Mutating a minibinder against Escherichia coli YafX

The target is YafX, an uncharacterized protein from Escherichia coli. Its binding site is a patch of helices and adjoining loops where hydrophobic side chains lie among acidic ones.

The target sequence, which may be one domain of the protein, is: MTTQTQHDLAPANQPEFELTVTPVPDEQRIDFWPQYFGAIPQWLLLEPHIFAWMDRFCEGYSGGIWSFYTLSNGGAFMSPEPDNDETWRLFNCLNGNDAQMSAEAAGIAVCLIAYSHHACRTECDAMTAHYYRLREYAMQHPEAHAILRIID

The starting 78-residue minibinder is: MRELFDSNNPEAGRKFEEATERLLDAAKKVETLDELLAEIGKYLDVFRERGADREEALFGLRRSLYVIAFFERRLAAQ

Backbone model:
């Protein structure tokens, strides 16, 4: 019983392709946008657009430091750096939905919205690919339901 | 930060996007760091003309750092 549980984490009963999330170290932050988004037209506007979506959807948002992350599927995103275990209340005035979520989930939600709008604006396959890579992570996220409510 | 992201002042937003577009276009074309630094200087002048506060200045400088990294990657790929 116990030995079977430890050595045989059967792939069919466990997520065997769970995405890995890797924080970007401080010394690599200046490379984040050019490295992962540099092929996308007007990629330099992505970060400000993401901040604007957060400002719009989160009444209590007042700025702050964001952390950068990469995904094992080639995706990339950013989210506010949490001070503690605070939850954030987002309200999407465009669809009328609200949800409470972690800072990371809030970042994912506004990144997905910004990526979607930028992909439509530029008709760029690379931007569309980033949207779907991040969406893949969002679907396996513990807060997927909250994220989906905001991006619906 | 207010002037750069103020949805109630769309002319300010348009000027920011126009300046950012010019900077990125230049970064795709210049052949030397000296040329790029001159273009960054023009970009930062947009912030100086508006009387940028600390956060706005840091925001412009951060864009400039991203563009330097982009330029280096572009040259390395040639």
């Amino acid at each position: 019983m116990t030995t079977q549980t430890q050595h045989d984490l059967a792939p069919a009963n466990q997520p065997e392709f769970e995405l890995t999330v890797t924080p970007v170290p401080d010394e690599q932050r200046i490379d984040f946008w050019p490295q992962y988004f540099g092929a996308i037209p007007q990629w330099l506007l992505l970060e400000p657009h993401i901040f604007a979506w957060m400002d719009r959807f989160c009444e209590g948002y007042s700025g702050g430091i964001w952390s950068f992350y990469t995904l094992s599927n080639g995706g990339a995103f950013m989210s506010p750096e949490p001070d503690n275990d605070e939850t954030w209340r987002l309200f999407n005035c465009l669809n009328g939905n609200d949800a409470q979520m972690s800072a990371e989930a809030a970042g994912i939600a506004v990144c997905l919205i910004a990526y979607s709008h930028h992909a439509c604006r530029t008709e760029c396959d690379a931007m569309t690919a980033h949207y779907y890579r991040l969406r893949e992570y969002a679907m396996q996220h513990p807060e997927a339901h909250a994220i989906l409510r905001i991006i619906d | 930060m207010r002037e750069l992201f103020d949805s109630n002042n769309p002319e300010a937003g348009r000027k920011f996007e126009e300046a950012t577009e010019r900077l990125l276009d230049a970064a795709k074309k210049v052949e030397t760091l000296d040329e790029l630094l001159a273009e960054i200087g023009k970009y930062l002048d947009v912030f100086r003309e508006r009387g940028a506060d600390r956060e706005e200045a840091l925001f412009g400088l951060r864009r400039s750092l991203y563009v330097i990294a982009f330029f280096e990657r572009r040259l390395a790929a040639q």

All structures and binding outcomes here are computational predictions, with no experimental measurements behind them.

At the outset, the binder's helix 1 lies along target L44 and L45, while helix 3 presents R62, R63 and Y66 to target E47 and sets F70 against target P34, G38 and W43. Each variant is made from, and compared with, the best design so far, called the parent.

With F16M+F70I, predicted binding drops sharply. In the parent, F16 on helix 1 touches target P48, and F70 covers target P34, G38 and W43. The variant cannot be placed reliably on the target. Losing broad aromatic surfaces is a plausible cause, but the two effects cannot be separated.

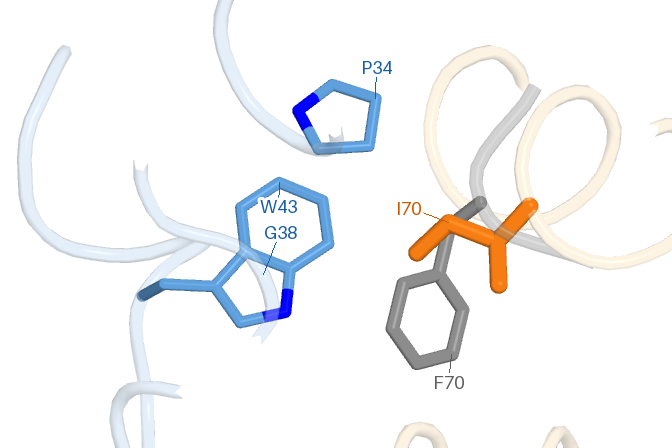
F70I beside target P34, G38 and W43, with the old side chain gray, the new one orange and target residues blue. Each close-up shows one of several predicted models, with close polar atoms joined by dashes; some don't hold up in repeat predictions, and the text doesn't count them.

The prediction for D6E+F70W is a gain in binding. W70 keeps the phenylalanine's contacts and adds a hydrogen bond to the backbone of target G38, which its indole NH makes possible. In the binder's N-terminal loop, E6 reaches target I65, whereas D6 had no lasting partner. Binder R2 also gains salt bridges to target D26 and E81, although some packing on target P48 and F51 is lost. Either mutation may be responsible, and both pass into the new parent.

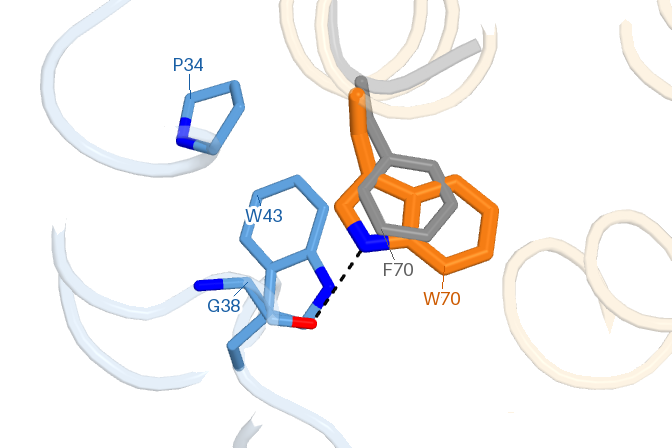
F70W beside target P34, G38 and W43.

Where R2E is made, predicted affinity slips. Reversing this loop residue's charge removes its salt bridges to target D26 and E81. The binder shifts, and E2 hydrogen-bonds to target Y61 but lies close to another negative charge, target D55. This acidic surface appears to suit arginine better, and the parent stays.

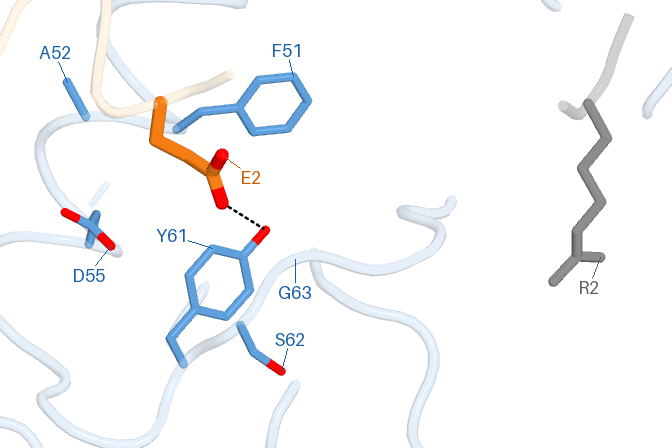
R2E near target F51, D55 and Y61, with the old binder laid onto the new pose.

Versus the parent, M1L+R63M is predicted to be an equally good binder. Binder residue 1 trades a glancing contact with target D26 for packing against target E27. On helix 3, M63 loses the salt bridge to target E47 but still meets target L44, suggesting that a long nonpolar chain can serve here. Neither mutation is adopted from this variant.

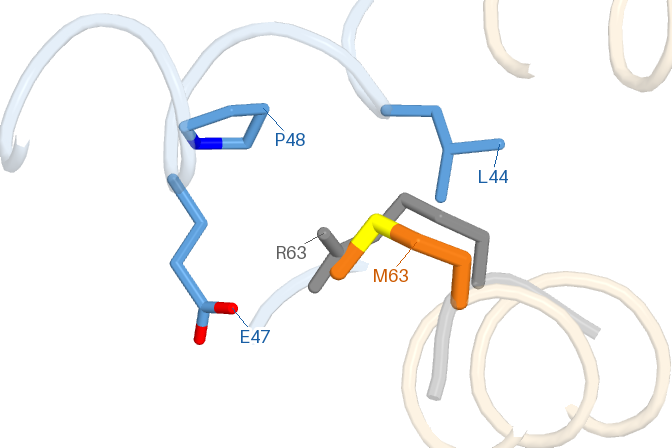
R63M beside target L44, E47 and P48.

If L24A is tested, it is expected to come out level with the parent. On helix 1, alanine keeps contact with target Q42 and L44 but no longer reaches target W43. The leucine's bulk seems dispensable, though a new salt bridge from binder R14 to target D55 may compensate. The parent keeps L24.

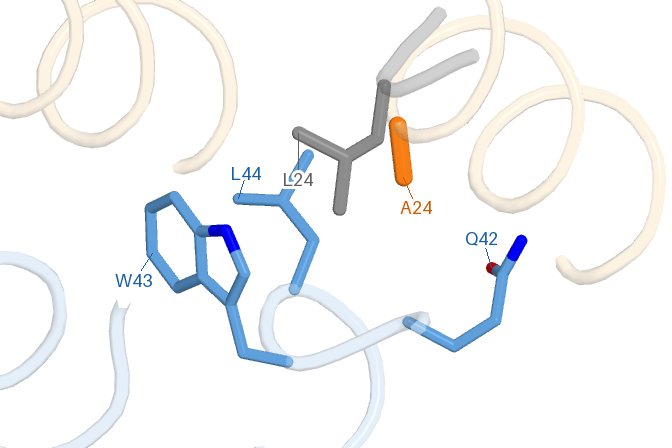
L24A beside target Q42, W43 and L44.

The E6L+N8I+Y66K+R73K variant is modelled as a far worse binder than the parent. No dependable binding arrangement emerges. In the parent, Y66 nestles among target I30, W33, P34, W43 and L44 and hydrogen-bonds to target E47, while loop residue N8 hydrogen-bonds to target Y61 and G64. Lysine cannot reproduce the ring's packing, nor isoleucine the amide's bonds. Both are plausible causes, but neither is isolated.

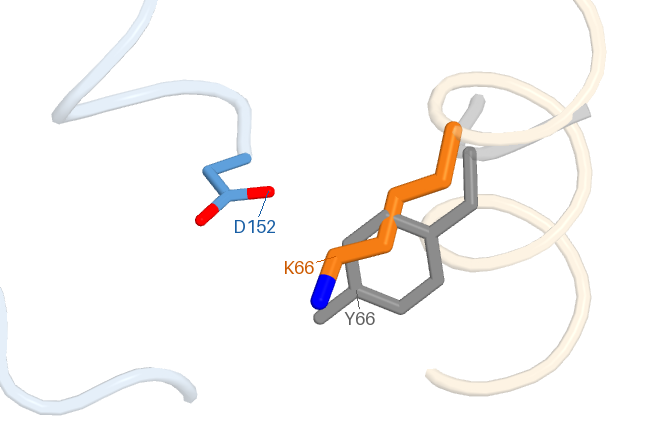
Y66K near target D152, with the old binder laid onto the new pose.

With E6M+R63L+W70M+R73L, computed binding falls steeply. The mutations remove the indole that bonds to target G38 and the arginines that meet target E47, P34 and Q35, and they alter the loop residue touching target I65. The binder's position becomes uncertain. Losing the ring at binder position 70 may contribute, as may any of the other changes.

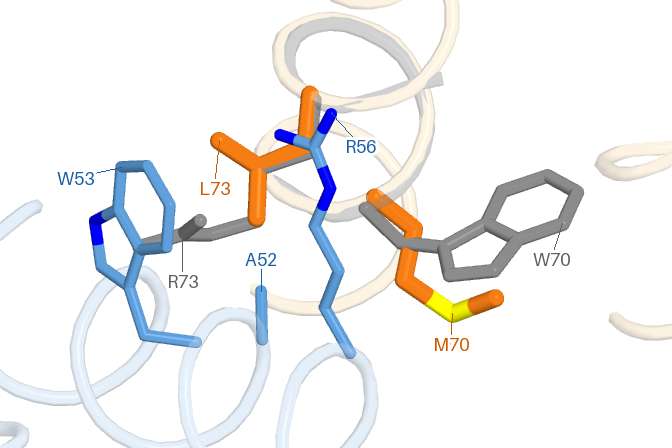
R73L and W70M near target A52, W53 and R56, with the old binder laid onto the new pose.

The prediction for R73N is essentially no change in binding. R73, late in helix 3, rests on target P34 and Q35, whereas the shorter asparagine only grazes them and target D31. The arginine's packing therefore seems to add little, although the binder's loop contacts also rearrange. R73 is retained.

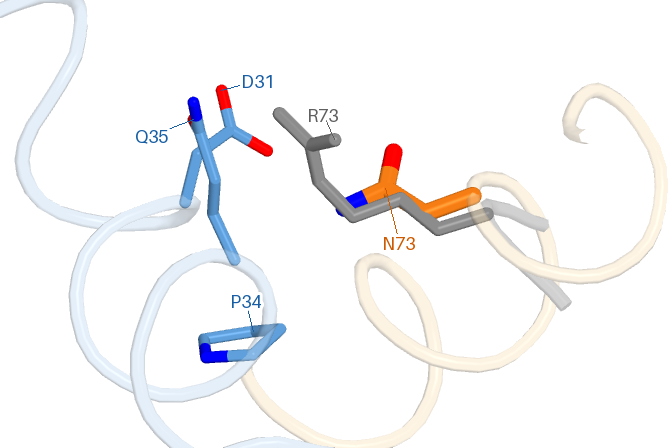
R73N beside target D31, P34 and Q35.

Where R63T+L65I is made, predicted affinity plunges. In the parent, R63 contacts target L44 and E47, and L65 contacts target I30; the variant has no trustworthy placement. Since methionine is tolerated at binder position 63, the missing salt bridge is an unlikely sole explanation. Both new residues branch at the beta carbon, which may disturb helix 3 or its fit.

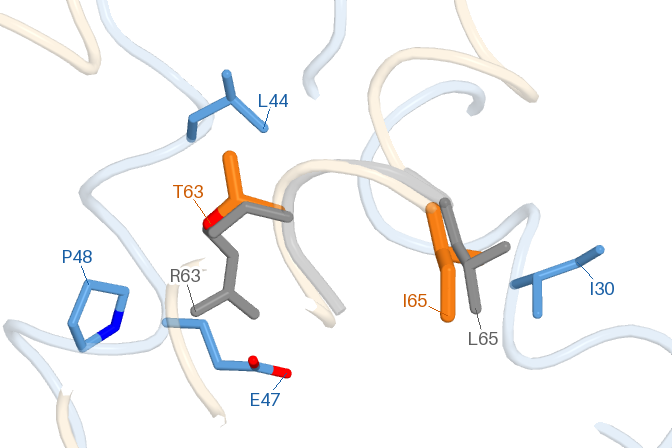
R63T and L65I with target I30, L44, E47 and P48.

Versus the parent, R73Y is predicted to be much the weaker binder. Tyrosine retains contact with target P34 and Q35 and even hydrogen-bonds to target D31. However, the binder shifts, and its R2 loses the salt bridges to target D26 and E81. Accommodating a rigid ring here may cost more elsewhere than it gains locally.

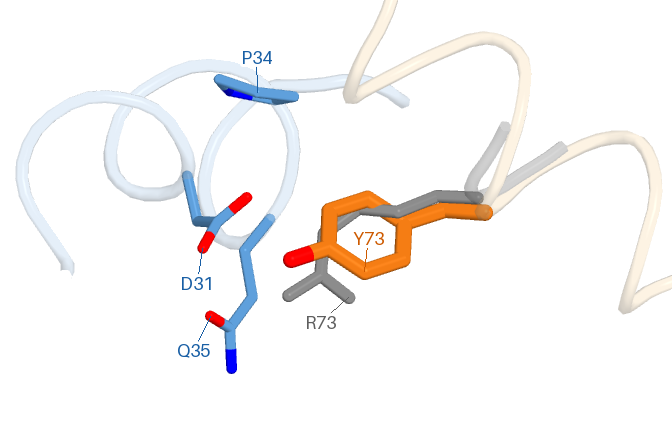
R73Y beside target D31, P34 and Q35.

If M1L+P10A+A57L+R63M is tested, it is expected to come out slightly ahead of the parent. Binder L1 sits more closely against target D26, and A10 on helix 1 keeps the proline's contacts with target F51, A52 and D55. Binder M63 gives up the salt bridge to target E47 but spans target L44 and P48, while position 57 on helix 3 has no consistent target contact before or after. Because M1L+R63M alone is neutral, the small gain may involve P10A or A57L, perhaps through the binder's own fold. All four enter the new parent.

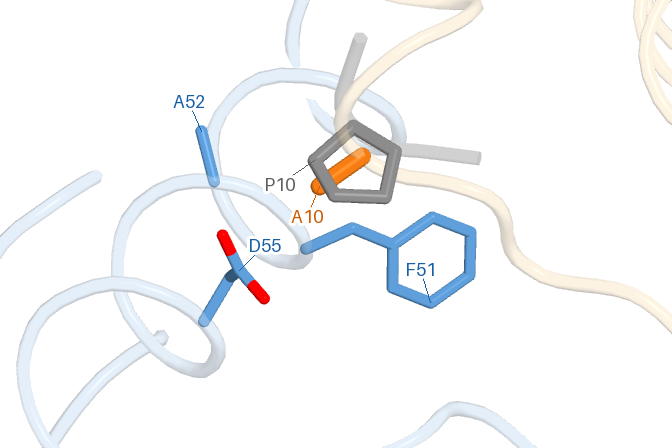
P10A beside target F51, A52 and D55.

The V67Q+R73T variant is modelled as a far worse binder than this parent. It binds in a different orientation, with Q67 only brushing target L44 and T73 losing the arginine's hold on target P34 and Q35. The tolerance of R73N casts suspicion on V67Q, which replaces a hydrophobic contact with a polar amide, but threonine could also be harmful.

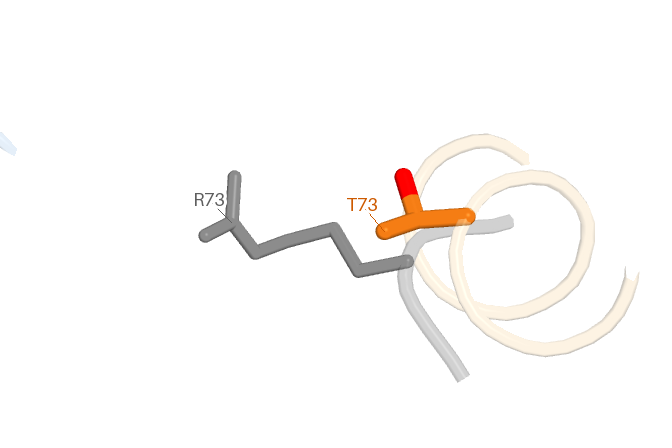
R73T, with the old binder laid onto the new pose and no target residue close enough to draw.

With N8Y+W70Y, predicted binding holds steady. Binder Y70 keeps only target W43, losing target P34 and the bond to G38. Binder Y8 exchanges hydrogen bonds to target Y61 and G64 for one to the backbone of target F51, and lies against target F51, Y61, G63 and W66. A gain in the loop may offset a loss on the helix, or both may be small. The parent is unchanged.

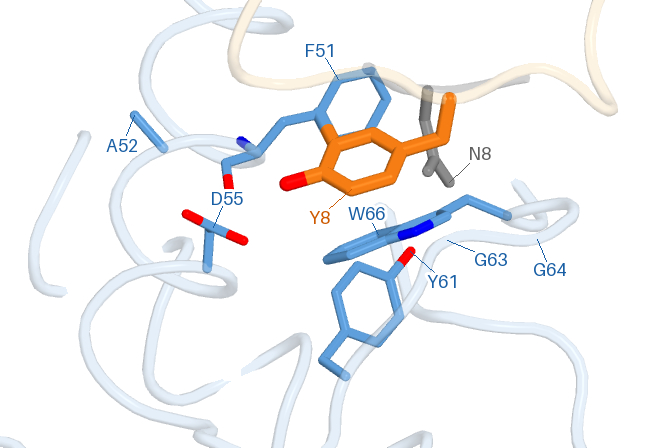
N8Y among target F51, Y61, G63, G64 and W66.

The prediction for L24I+V67W is a large loss of binding. The parent's L24 and V67 converge on target L44 from different helices, and the variant finds no convincing fit. Tryptophan may be too large for the valine's space, although the altered branching at binder position 24 could contribute.

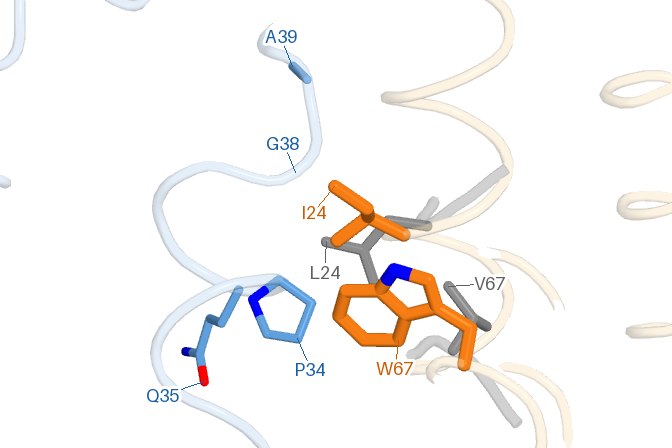
L24I and V67W near target P34, Q35, G38 and A39, with the old binder laid onto the new pose.

Where K28P is made, computed affinity is preserved. Neither residue at this helix 1 position engages the target consistently. Proline often disrupts helices, and the contacts do not explain why it is tolerated here. It is not carried forward.

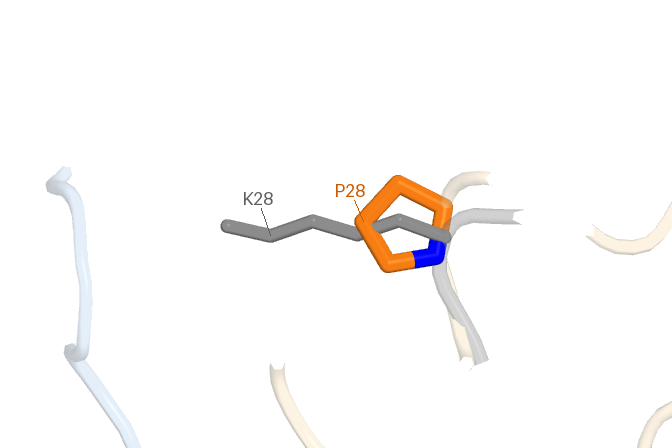
K28P, with no target residue close enough to draw.

Versus the parent, F5E+E6L+A10I+A69L is predicted to be the weaker binder. In the loop, E5 forms a salt bridge to target R29 but loses the phenylalanine's contact with target I30, and L6 still touches target I65. Binder I10 exchanges target F51 for Y61, and L69 presses more closely on target I30 and D31. These contacts may fail to repay the lost ring and the broken salt bridge from binder R2 to target D26, but no single mutation can be blamed.

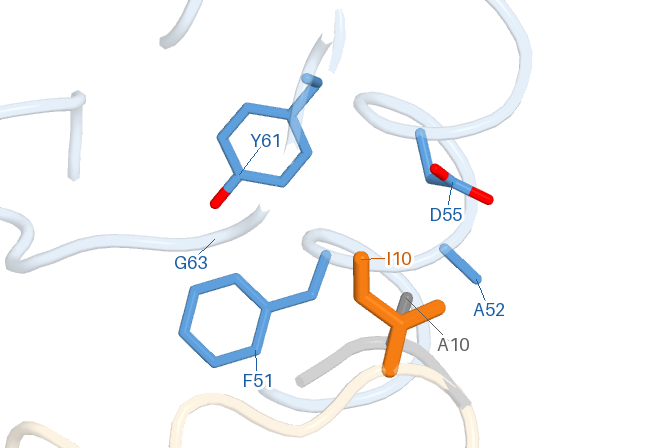
A10I near target F51, A52, D55 and Y61.

If L24A is tested on the present parent, it is again expected to come out level. Of the leucine's partners, target Q42, W43 and L44, alanine now keeps only L44, which binder L23 also comes to touch. Tolerance in two backgrounds suggests that this position needs little bulk. L24 nevertheless stays.

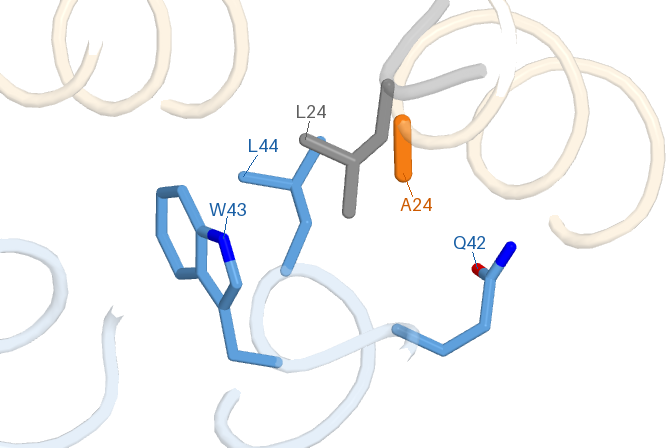
L24A with target Q42, W43 and L44.

The E6L+F59I variant is modelled as a worse binder than the parent. Loop residue 6 loses target I65, and residue 59 on helix 3 loses target P48. The binder shifts, and its R2 parts from target D26. Aromatic rings pack well against proline, so isoleucine may be a poor substitute, although E6L is not cleared.

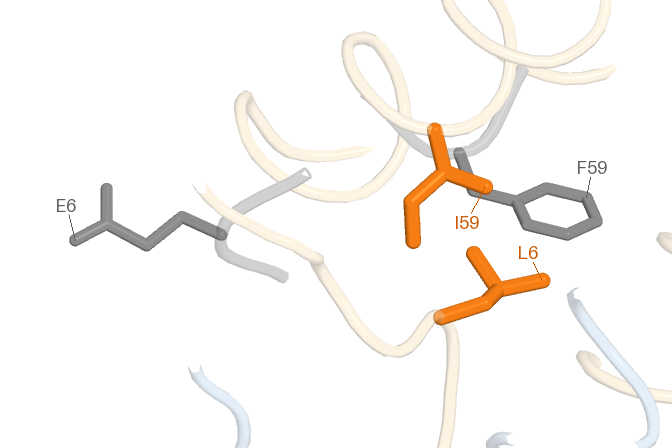
E6L and F59I, with the old binder laid onto the new pose and no target residue close enough to draw.

With S64A, predicted binding rises slightly. Neither side chain at this helix 3 position has a persistent target partner, so the effect is probably indirect; alanine favors helices and may steady this one. In the binder's loop, F5 replaces E6 against target I65, and N8 gains contact with target W66. The mutation is kept.

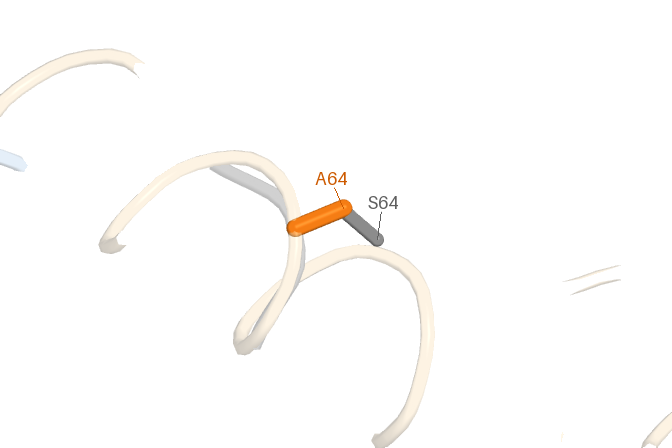
S64A, with no target residue close enough to draw.

The best design overall is thus M1L+D6E+P10A+A57L+R63M+S64A+F70W, predicted to bind far better than the starting design through a confidently modelled interface.

Its sequence is: LRELFESNNAEAGRKFEEATERLLDAAKKVETLDELLAEIGKYLDVFRERGADREELLFGLRMALYVIAWFERRLAAQ

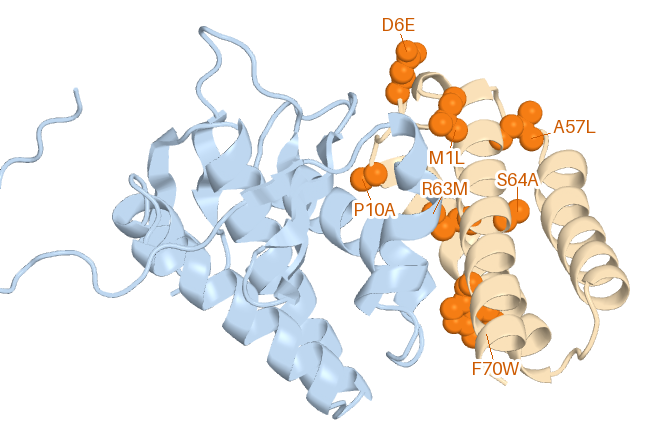
The final complex, with the target pale blue, the binder pale orange and side chains that differ from the start as orange spheres.

The predictions favor a binder whose helix 3 presents aromatic side chains to YafX: Y66 between the target's hydrophobic residues and E47, F59 on target P48, and a ring at position 70, where tryptophan can also bond to target G38. They favor a compact hydrophobic residue at binder position 67 and a long side chain, arginine or methionine, at 63, both against target L44. These preferences are inferred from combined mutations. Single mutations support arginine over glutamate at binder position 2, facing target D26 and E81, and a slight advantage for alanine over serine at 64.

Binder position 24 accepts alanine and 73 accepts asparagine with little predicted change. The predictions argue against a negative charge at position 2 and tyrosine at 73 and, less directly, against removing the interface rings, introducing beta branching at 63 and 65, or placing a polar or bulky residue at 67. They favor new contacts that leave the binder seated as it is, since every variant that displaces it is predicted to bind less well.